Side-chain substitutions in a minibinder against a Caldilineaceae transcriptional repressor

The surface covered by the binder has two parts: a group of helices near the target's amino terminus, and a cysteine-containing region with adjoining loops nearer its carboxyl terminus. The target is a transcriptional repressor from a Caldilineaceae bacterium, possibly a single domain of it, and the binder is a helical miniprotein of 94 residues. Structures and binding outcomes alike are in silico predictions from a model of the interface, not measurements.

Target sequence: MSKRSNNQHSPLIAELRGRGLRITPQRVIILQAIESLSGHVTAEEIYTAVQEVNAYISLATVYRTLDMLKDLGLVAESNMGTSTTHYALRTHSDHHHAVCRICNRSIDLPLDYFESMARRLDNEHHFVADVNHLVILGWCRECLPEKSD

Starting binder sequence: DHKRARALLKRLIERTKELMKANADDAEFQMRGFQVFMFLKRLQAAIGEYKSPKRVLRIMRRYFRRKYEAAPGHPAFRALMEEFIRLVEEELAQ

This is the structural model for those sequences.
């Protein structure tokens, strides 16, 4: 058996299925959009992405899905210095991730990978970082852009 | 220039959307198809970052091959990936 299910690049969907929740085709698209838009996203950004592939998904359905995920502790709301609410995945995995911006290939990083950074924040700035689920965006070598002259 | 690679990307985006509509009740196809859609959109946005159009085509081919291999139980999705691989290989041959 492989180490992961056929959904190895969709941990949110796998998590919800593990909790026994039925996931409709429309909801699958919303969940995938949340995972694909890495970092902090607005409901409008999710809606725009899903609307292009399925015009019958309403903004209300997007909000209901986000509310469900919030209630399950799987997303966090934040105000990123704007009046618009942003949402970010709250993973409880044993790993941080480095993710390619182009092909979405993911590298799992051990939880202690960023311990020295966390110690520096504490020592130098008296800030105790909660480093439980970092996602580092970049490029795999195959997708790394070339520099211009 | 990237004119042919951009045209192919646009064609593949529309084809992905078309097949997702045709398979609207298949949750697995919706998940996998949306992954492909988002990849193509990200590559389309980034295409000017690559000096060689052939590199853009090779990135596509590698991605589609990976998605094909990751979906052994999903013949409709594998057929779409095979179609995309053939189109990219035809373009690379020119």
């Amino acid at each position: 058996m492989s180490k992961r299910s056929n959904n190895q690049h969709s941990p949110l969907i796998a998590e919800l299925r593990g909790r026994g929740l039925r996931i409709t085709p429309q909801r699958v698209i919303i969940l995938q959009a949340i995972e694909s838009l890495s970092g902090h996203v607005t409901a409008e950004e999710i809606y725009t992405a899903v609307q292009e592939v399925n015009a019958y998904i309403s903004l209300a359905t997007v909000y209901r899905t986000l509310d469900m995920l919030k209630d399950l502790g799987l997303v966090a709301e934040s105000n990123m210095g704007t009046s618009t609410t942003h949402y970010a995945l709250r993973t409880h995995s044993d790993h941080h991730h480095a993710v390619c911006r182009i092909c979405n290939r993911s590298i799992d990083l051990p939880l202690d990978y960023f311990e020295s950074m966390a110690r520096r924040l504490d020592n130098e700035h008296h800030f105790v970082a909660d480093v439980n689920h970092l996602v580092i965006l970049g490029w795999c070598r195959e997708c790394l852009p070339e520099k211009s002259d | 220039d990237h004119k042919r690679a951009r045209a192919l990307l646009k064609r593949l985006i529309e084809r992905t959307k078309e097949l997702m509509k045709a398979n609207a009740d298949d949750a697995e196809f919706q998940m996998r198809g949306f992954q492909v859609f988002m990849f193509l959109k990200r590559l389309q946005a980034a295409i000017g970052e690559y000096k060689s159009p052939k590199r853009v085509l090779r990135i596509m081919r590698r991605y589609f091959r990976r998605k094909y291999e990751a979906a052994p139980g999903h013949p409709a999705f594998r057929a779409l990936m095979e179609e995309f691989i053939r189109l990219v290989e035809e373009e690379l041959a020119q």

Initially, binder helix 2 runs from target Pro25 past Gln32 to Ile102. Helix 1 reaches target Glu52 and Val53, while helix 3 and the loop before it meet the region around target Cys143. Below, residues belong to the binder unless assigned to the target. Each step is made on, and compared with, the current lead, at first the starting design.

1. Changing arginine 32 to tyrosine and leucine 43 to isoleucine essentially leaves predicted binding as it was. Both lie in helix 2. Arg32 has no steady partner and Tyr32 only grazes target Asn6, while either aliphatic residue at 43 rests against target Ile102. Neither substitution is kept.

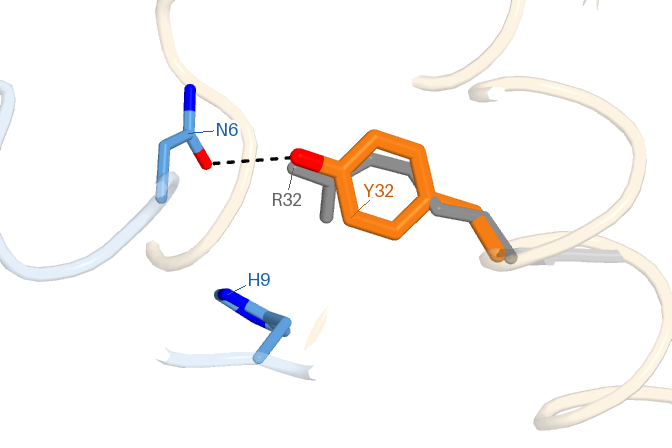
Arginine 32 to tyrosine near target Asn6 and His9, with the old side chain gray, the new one orange and target residues blue. Only one of the repeated predictions is pictured each time, with dashes for its possible hydrogen bonds; the text follows the consensus of the predictions, so the two can differ.

2. The arginine 55 to serine variant is predicted to bind much like the current lead. From helix 3, Arg55 hydrogen-bonds to the backbone of target Arg141, Glu142 and Leu144 and forms a salt bridge with target Glu146. Serine offers only a hydrogen bond to that glutamate, though a new salt bridge from Arg66 to target Glu142 may compensate. Arg55 stays.

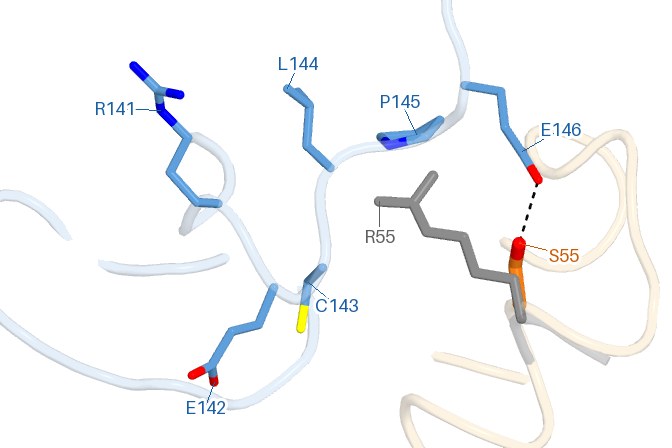
Arginine 55 to serine beside target Arg141 through Glu146.

3. Consider lysine 17 to arginine, which makes little difference to predicted binding. This helix 1 position trades packing and a salt bridge with target Glu52 for a hydrogen bond to its backbone, suggesting that the ion pair is replaceable. The lysine is retained.

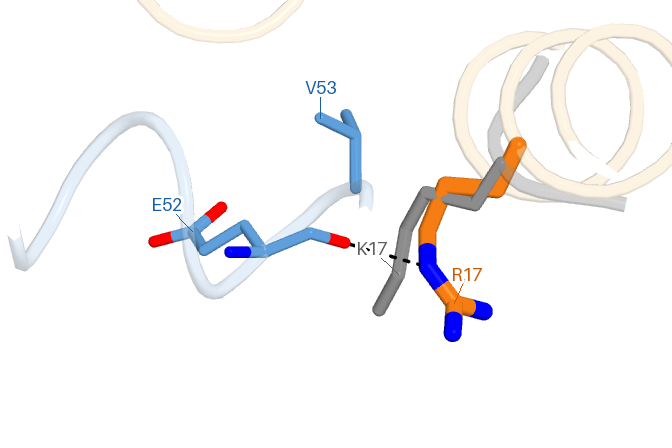
Lysine 17 to arginine beside target Glu52 and Val53.

4. The effect of phenylalanine 37 to glutamine with tyrosine 50 to leucine is to reduce predicted binding sharply. In the current lead, Phe37 of helix 2 covers target Glu52 and Val53, while the loop residue Tyr50 lies against target Cys143 and Pro145 and bonds to the cysteine's backbone. The variant cannot be placed reliably and is discarded. Lost aromatic packing is a plausible cause, but the two substitutions cannot be judged separately.

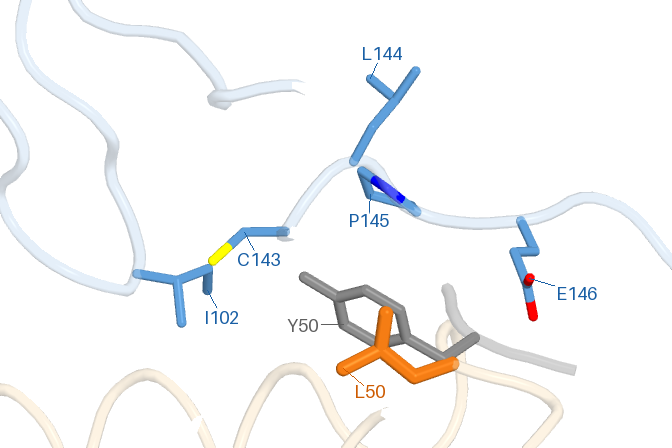
Tyrosine 50 to leucine with target Ile102 and Cys143 through Glu146.

5. With methionine 38 to asparagine, tyrosine 50 to arginine and arginine 66 to valine, the design is expected to bind worse. Met38 in helix 2 contacts target Ser36 and Leu37, whereas the shorter, polar asparagine scarcely reaches the serine. Arg50 preserves the bond to the target Cys143 backbone but not the ring's packing, and Val66 in helix 3 loses a bond to the target Cys103 backbone. Any of these losses may contribute, and the set is dropped.

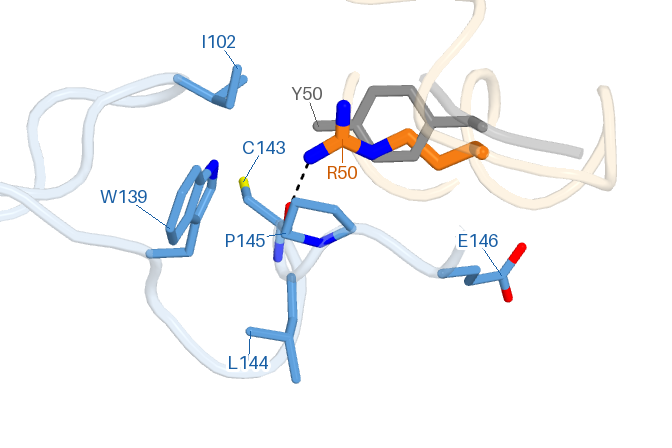
Tyrosine 50 to arginine with target Ile102, Trp139 and Cys143 through Glu146.

6. Take leucine 43 to isoleucine with arginine 55 to glutamate: computed binding hardly changes. Ile43 still meets target Ile102. Glu55 gives up the arginine's bonds and brings a like charge near target Glu146, yet packs against that residue and bonds to its backbone. Position 55 thus appears tolerant even of charge reversal. The current lead stands.

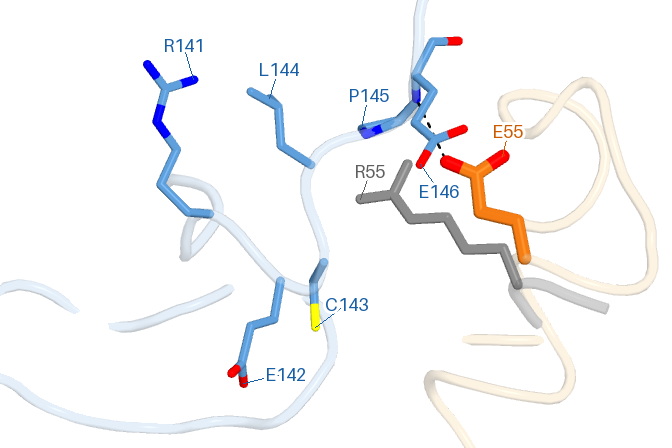
Arginine 55 to glutamate beside target Arg141 through Glu146.

7. Changing glutamate 28 to arginine and arginine 42 to histidine, both in helix 2, lowers predicted binding. Glu28 lightly touches target Arg17, whereas Arg28, now of the same charge, finds no steady partner. Arg42 bonds to the backbone of target Arg101 and Ile102; histidine keeps the first bond but only packs against the isoleucine. Repulsion, shorter reach or both could be responsible, and neither substitution is adopted.

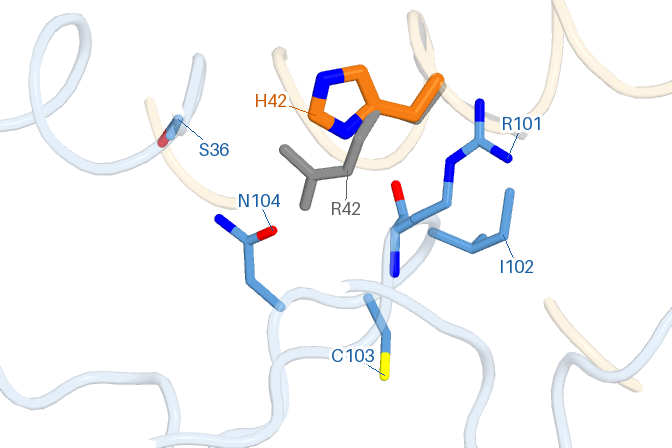
Arginine 42 to histidine with target Ser36 and Arg101 through Asn104.

8. The variant combining arginine 42 to glutamine, leucine 43 to valine and lysine 67 to arginine is predicted to bind far worse. No dependable bound arrangement emerges, so its contacts are unknown. Since Lys67 in helix 3 has no stable contact to lose, suspicion falls on shortening both residues that hold target Ile102, although neither change is isolated. The variant is set aside.

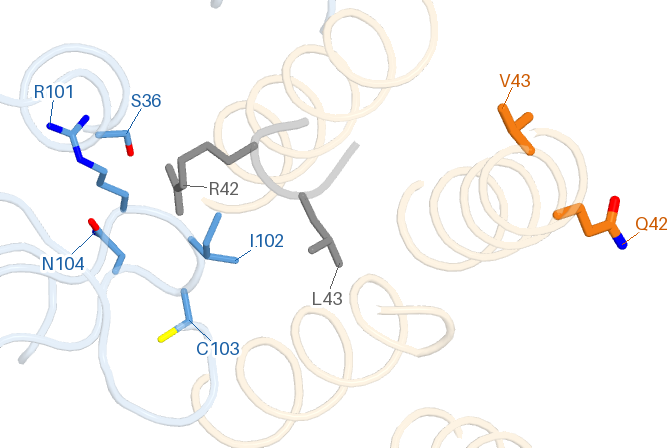
Arginine 42 to glutamine and leucine 43 to valine, overlaid on the earlier design's pose, with target Ser36 and Arg101 through Asn104.

9. Consider phenylalanine 34 to isoleucine, lysine 51 to arginine and serine 52 to tyrosine, which together leave modelled binding about level. Phe34 of helix 2 sits among target Ile29, Gln32, Ala33, Ala49, Val50 and Val53. The smaller isoleucine retains only target Ile29, Gln32 and Val53, but Met38 picks up target Ala33, perhaps offsetting the loss. In the loop, Arg51 keeps the main-chain bond to target Glu146 but lacks the salt bridge to target Asp149, and position 52 remains peripheral. None is carried forward.

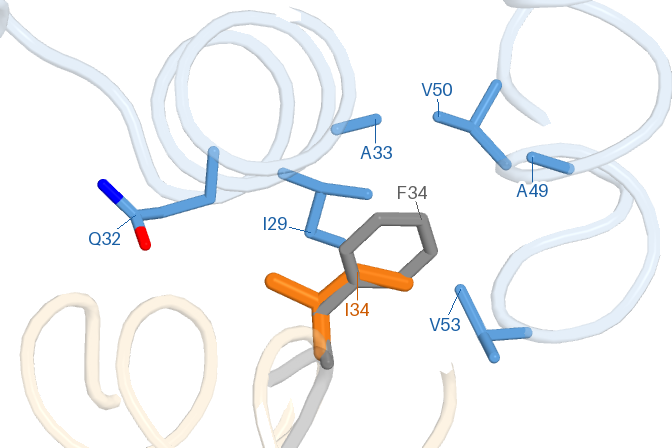
Phenylalanine 34 to isoleucine among target Ile29, Gln32, Ala33, Ala49, Val50 and Val53.

10. The joint effect of alanine 5 to valine, alanine 27 to valine and methionine 31 to histidine is to boost predicted binding. In helix 2, Ala27 touches only target Pro25, whereas the branched valine also reaches target Thr24 and Val28. His31 preserves the methionine's packing against target Ser10, Ile13, Val28 and Gln32 and adds a hydrogen bond to that glutamine. Glu28 also gains a salt bridge to target Arg17, while position 5 in helix 1 has no steady contact in either form. Fuller packing and new polar pairing probably underlie the gain, though no single substitution can be credited. All three enter the current lead.

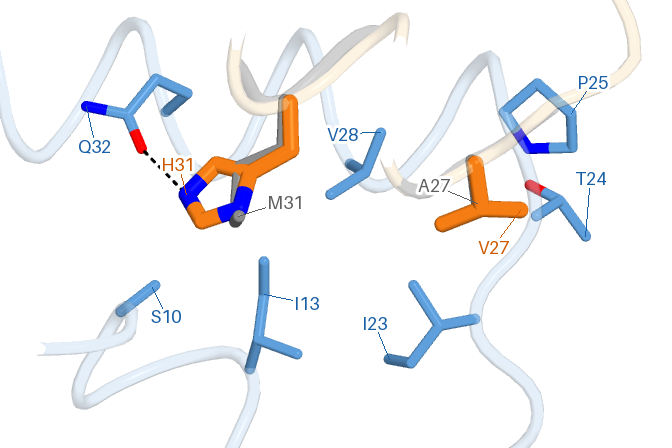
Methionine 31 to histidine and alanine 27 to valine with target Ser10, Ile13, Thr24, Pro25, Val28 and Gln32.

11. The lysine 51 to isoleucine variant is expected to bind about as well as the current lead. The hydrogen bond to target Glu146 survives, presumably because it comes from the binder's main chain, and added packing against target Lys147 brings no evident benefit. Lys51 stays.

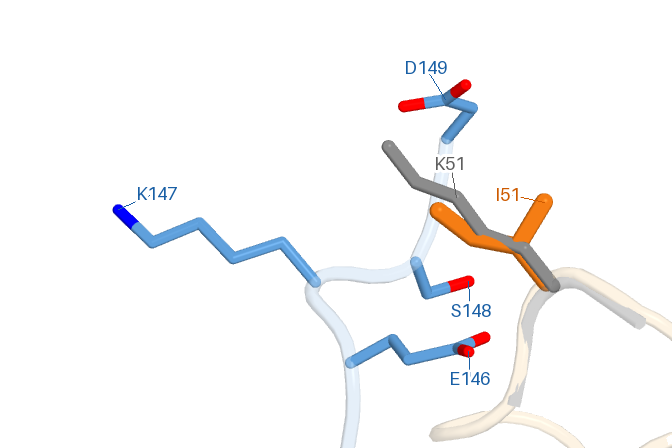
Lysine 51 to isoleucine beside target Glu146 through Asp149.

12. Take phenylalanine 37 to lysine with phenylalanine 39 to tryptophan: the pair severely hurts predicted binding. The original helix 2 rings meet target Glu52 and Val53, and target Ile102 and Cys103, respectively; the variant has no trustworthy placement. As in step 4, a polar replacement for Phe37 accompanies a large loss, but crowding by tryptophan is also possible. Both are rejected.

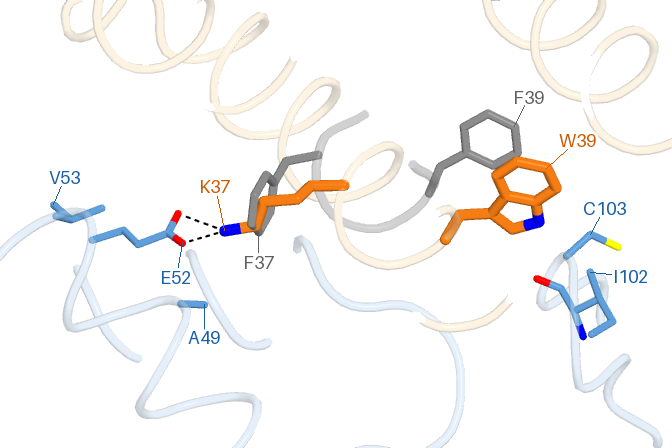
Phenylalanine 37 to lysine and phenylalanine 39 to tryptophan with target Ala49, Glu52, Val53, Ile102 and Cys103.

13. Changing methionine 20 to histidine and glutamine 30 to aspartate greatly reduces computed binding. Met20 of helix 1 spans target Ile29 and Val53, while histidine merely brushes the valine. Gln30 of helix 2 lies along target Pro25 and Ile29, and the shorter, charged aspartate holds neither. Val27 also loses target Pro25 and Val28. This nonpolar patch seems poorly suited to the more polar pair, which is not kept.

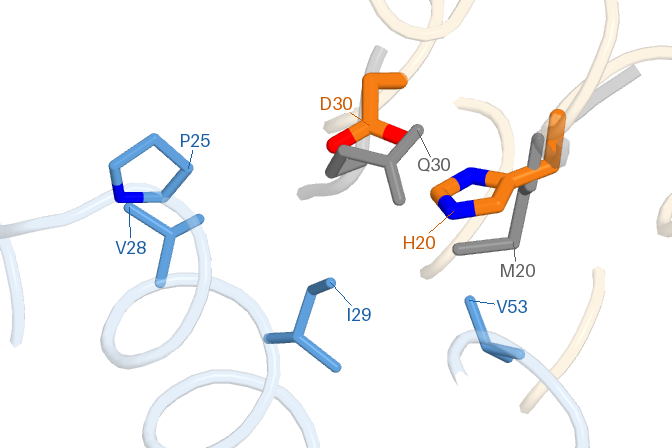
Glutamine 30 to aspartate and methionine 20 to histidine with target Pro25, Val28, Ile29 and Val53.

14. With alanine 46 to tryptophan and glutamate 49 to tryptophan, the design is predicted to bind much as before. Near the end of helix 2, Ala46 hardly reaches target Ile102, whereas Trp46 contacts target Arg101, Ile102 and Trp139. Trp49 stays against target Pro145 but loses the main-chain bond to target Glu146, and the Glu28 salt bridge also disappears. Gains and losses may cancel, and the current lead is unchanged.

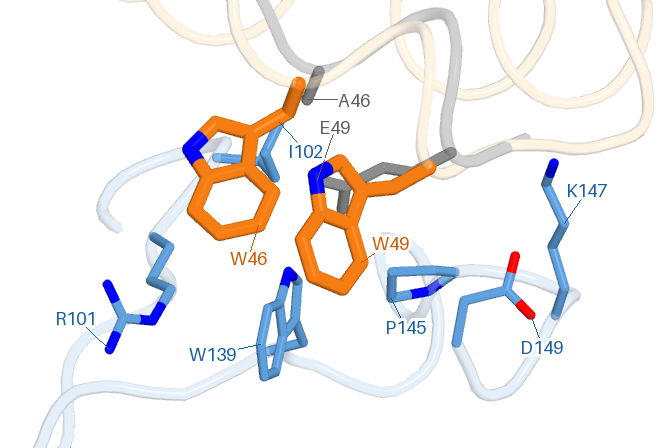
Glutamate 49 to tryptophan and alanine 46 to tryptophan with target Arg101, Ile102, Trp139 and Pro145.

15. Consider phenylalanine 34 to methionine, which helps predicted binding. Methionine keeps the ring's contacts with target Ile29, Gln32, Ala33, Val50 and Val53, giving up only target Ala49. The contacts alone do not explain the gain; a flexible, unbranched chain may fit this pocket better than a rigid ring or the shorter isoleucine of step 9. Met34 joins the current lead.

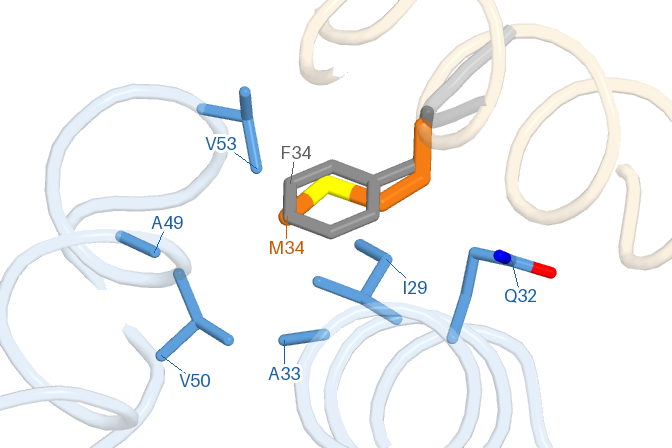
Phenylalanine 34 to methionine among target Ile29, Gln32, Ala33, Ala49, Val50 and Val53.

16. For the tyrosine 50 to phenylalanine variant, modelled binding is essentially no different. Removing the hydroxyl removes the bond to the target Cys143 backbone, while the ring still rests on target Cys143 and Pro145. Alongside steps 4 and 5, this suggests that the ring matters more than the hydrogen bond. The substitution is not adopted here.

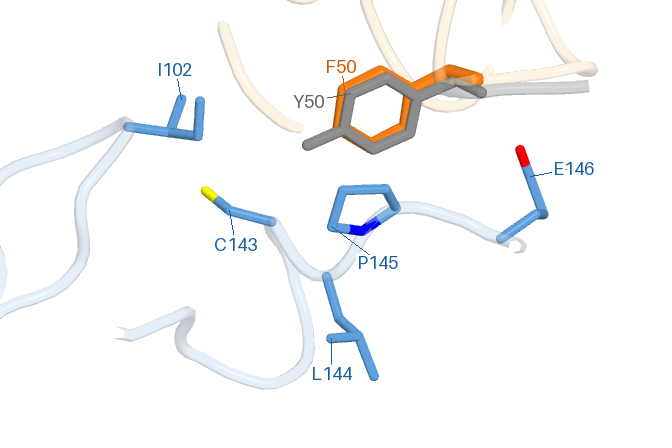
Tyrosine 50 to phenylalanine with target Ile102 and Cys143 through Glu146.

17. The effect of tyrosine 50 to phenylalanine with lysine 67 to phenylalanine is to strengthen predicted binding. Phe50 behaves as in step 16, so the difference points to Phe67, at least in this combination. Yet Lys67 only skims target Asn7 and Phe67 has no steady target contact, so any benefit is probably indirect. Elsewhere, Arg42 and Leu43 gain packing against target Ile102 and Glu49 against target Trp139, while Phe39 loses target Cys103. Both substitutions are kept.

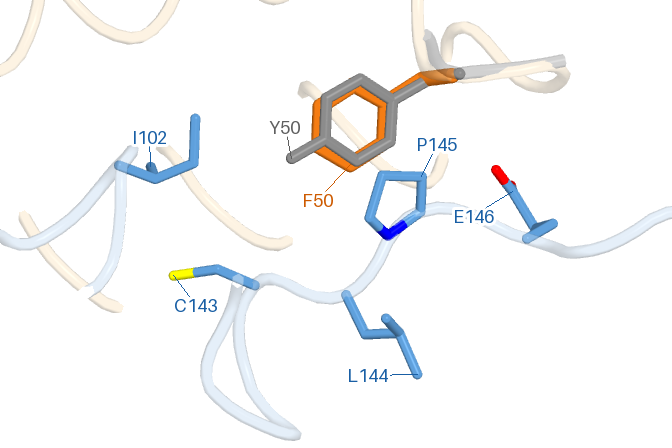
Tyrosine 50 to phenylalanine beside target Ile102, Cys143, Leu144, Pro145 and Glu146.

18. Take asparagine 23 to histidine: predicted binding stays about the same. Neither residue at this loop position engages the target steadily, and a new hydrogen bond from His31 to target Ser10 yields no clear advantage. Asn23 is retained.

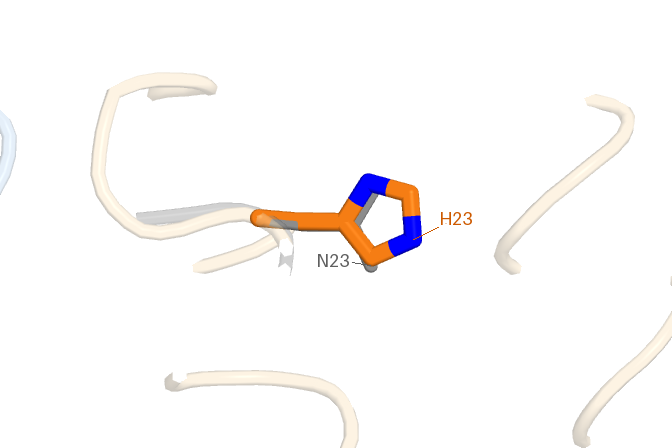
Asparagine 23 to histidine, with no target residue near enough to be drawn.

The best design overall is that of step 17, predicted to bind far better than the start, with a confidently modelled interface. It carries Val5, Val27, His31, Met34, Phe50 and Phe67.

Final binder sequence: DHKRVRALLKRLIERTKELMKANADDVEFQHRGMQVFMFLKRLQAAIGEFKSPKRVLRIMRRYFRRFYEAAPGHPAFRALMEEFIRLVEEELAQ

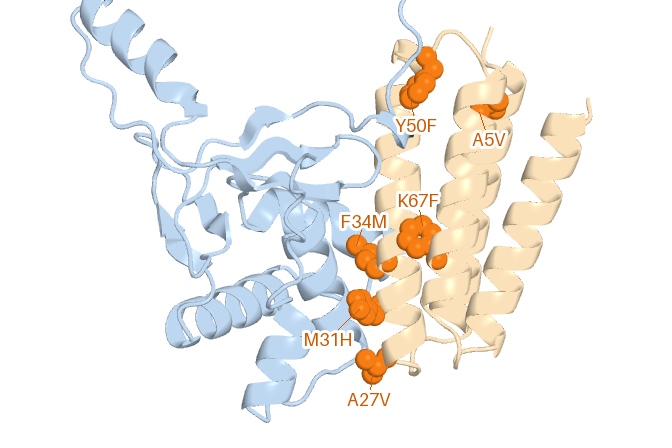
The final complex, with the target pale blue, the binder pale orange and side chains that differ from the start as orange spheres.

Against the target's amino-terminal helices, the predictions favor close, largely nonpolar packing: Met20, Val27, Met34, Phe37 and Met38, with an uncharged Gln30 and with His31 and Gln35 hydrogen-bonding to target Gln32. The preference for methionine at 34 is the most cleanly isolated. Around target Ile102 they favor a long hydrogen-bond donor, Arg42, flanked by hydrophobic residues at 39 and 43, and against target Cys143 and Pro145 an aromatic ring at 50. Phe67 is favored alongside Phe50 without a direct contact to explain it.

Positions 17, 51 and 55 tolerate the substitutions tried despite their initial salt bridges, and extra bulk at 46 and 49 brings no predicted gain. The predictions argue against polar replacements at 20, 37 and 38, a short acid at 30, shortening 42 and 43 together, and removing the ring at 50, with the caution that each was tested only in company with other substitutions.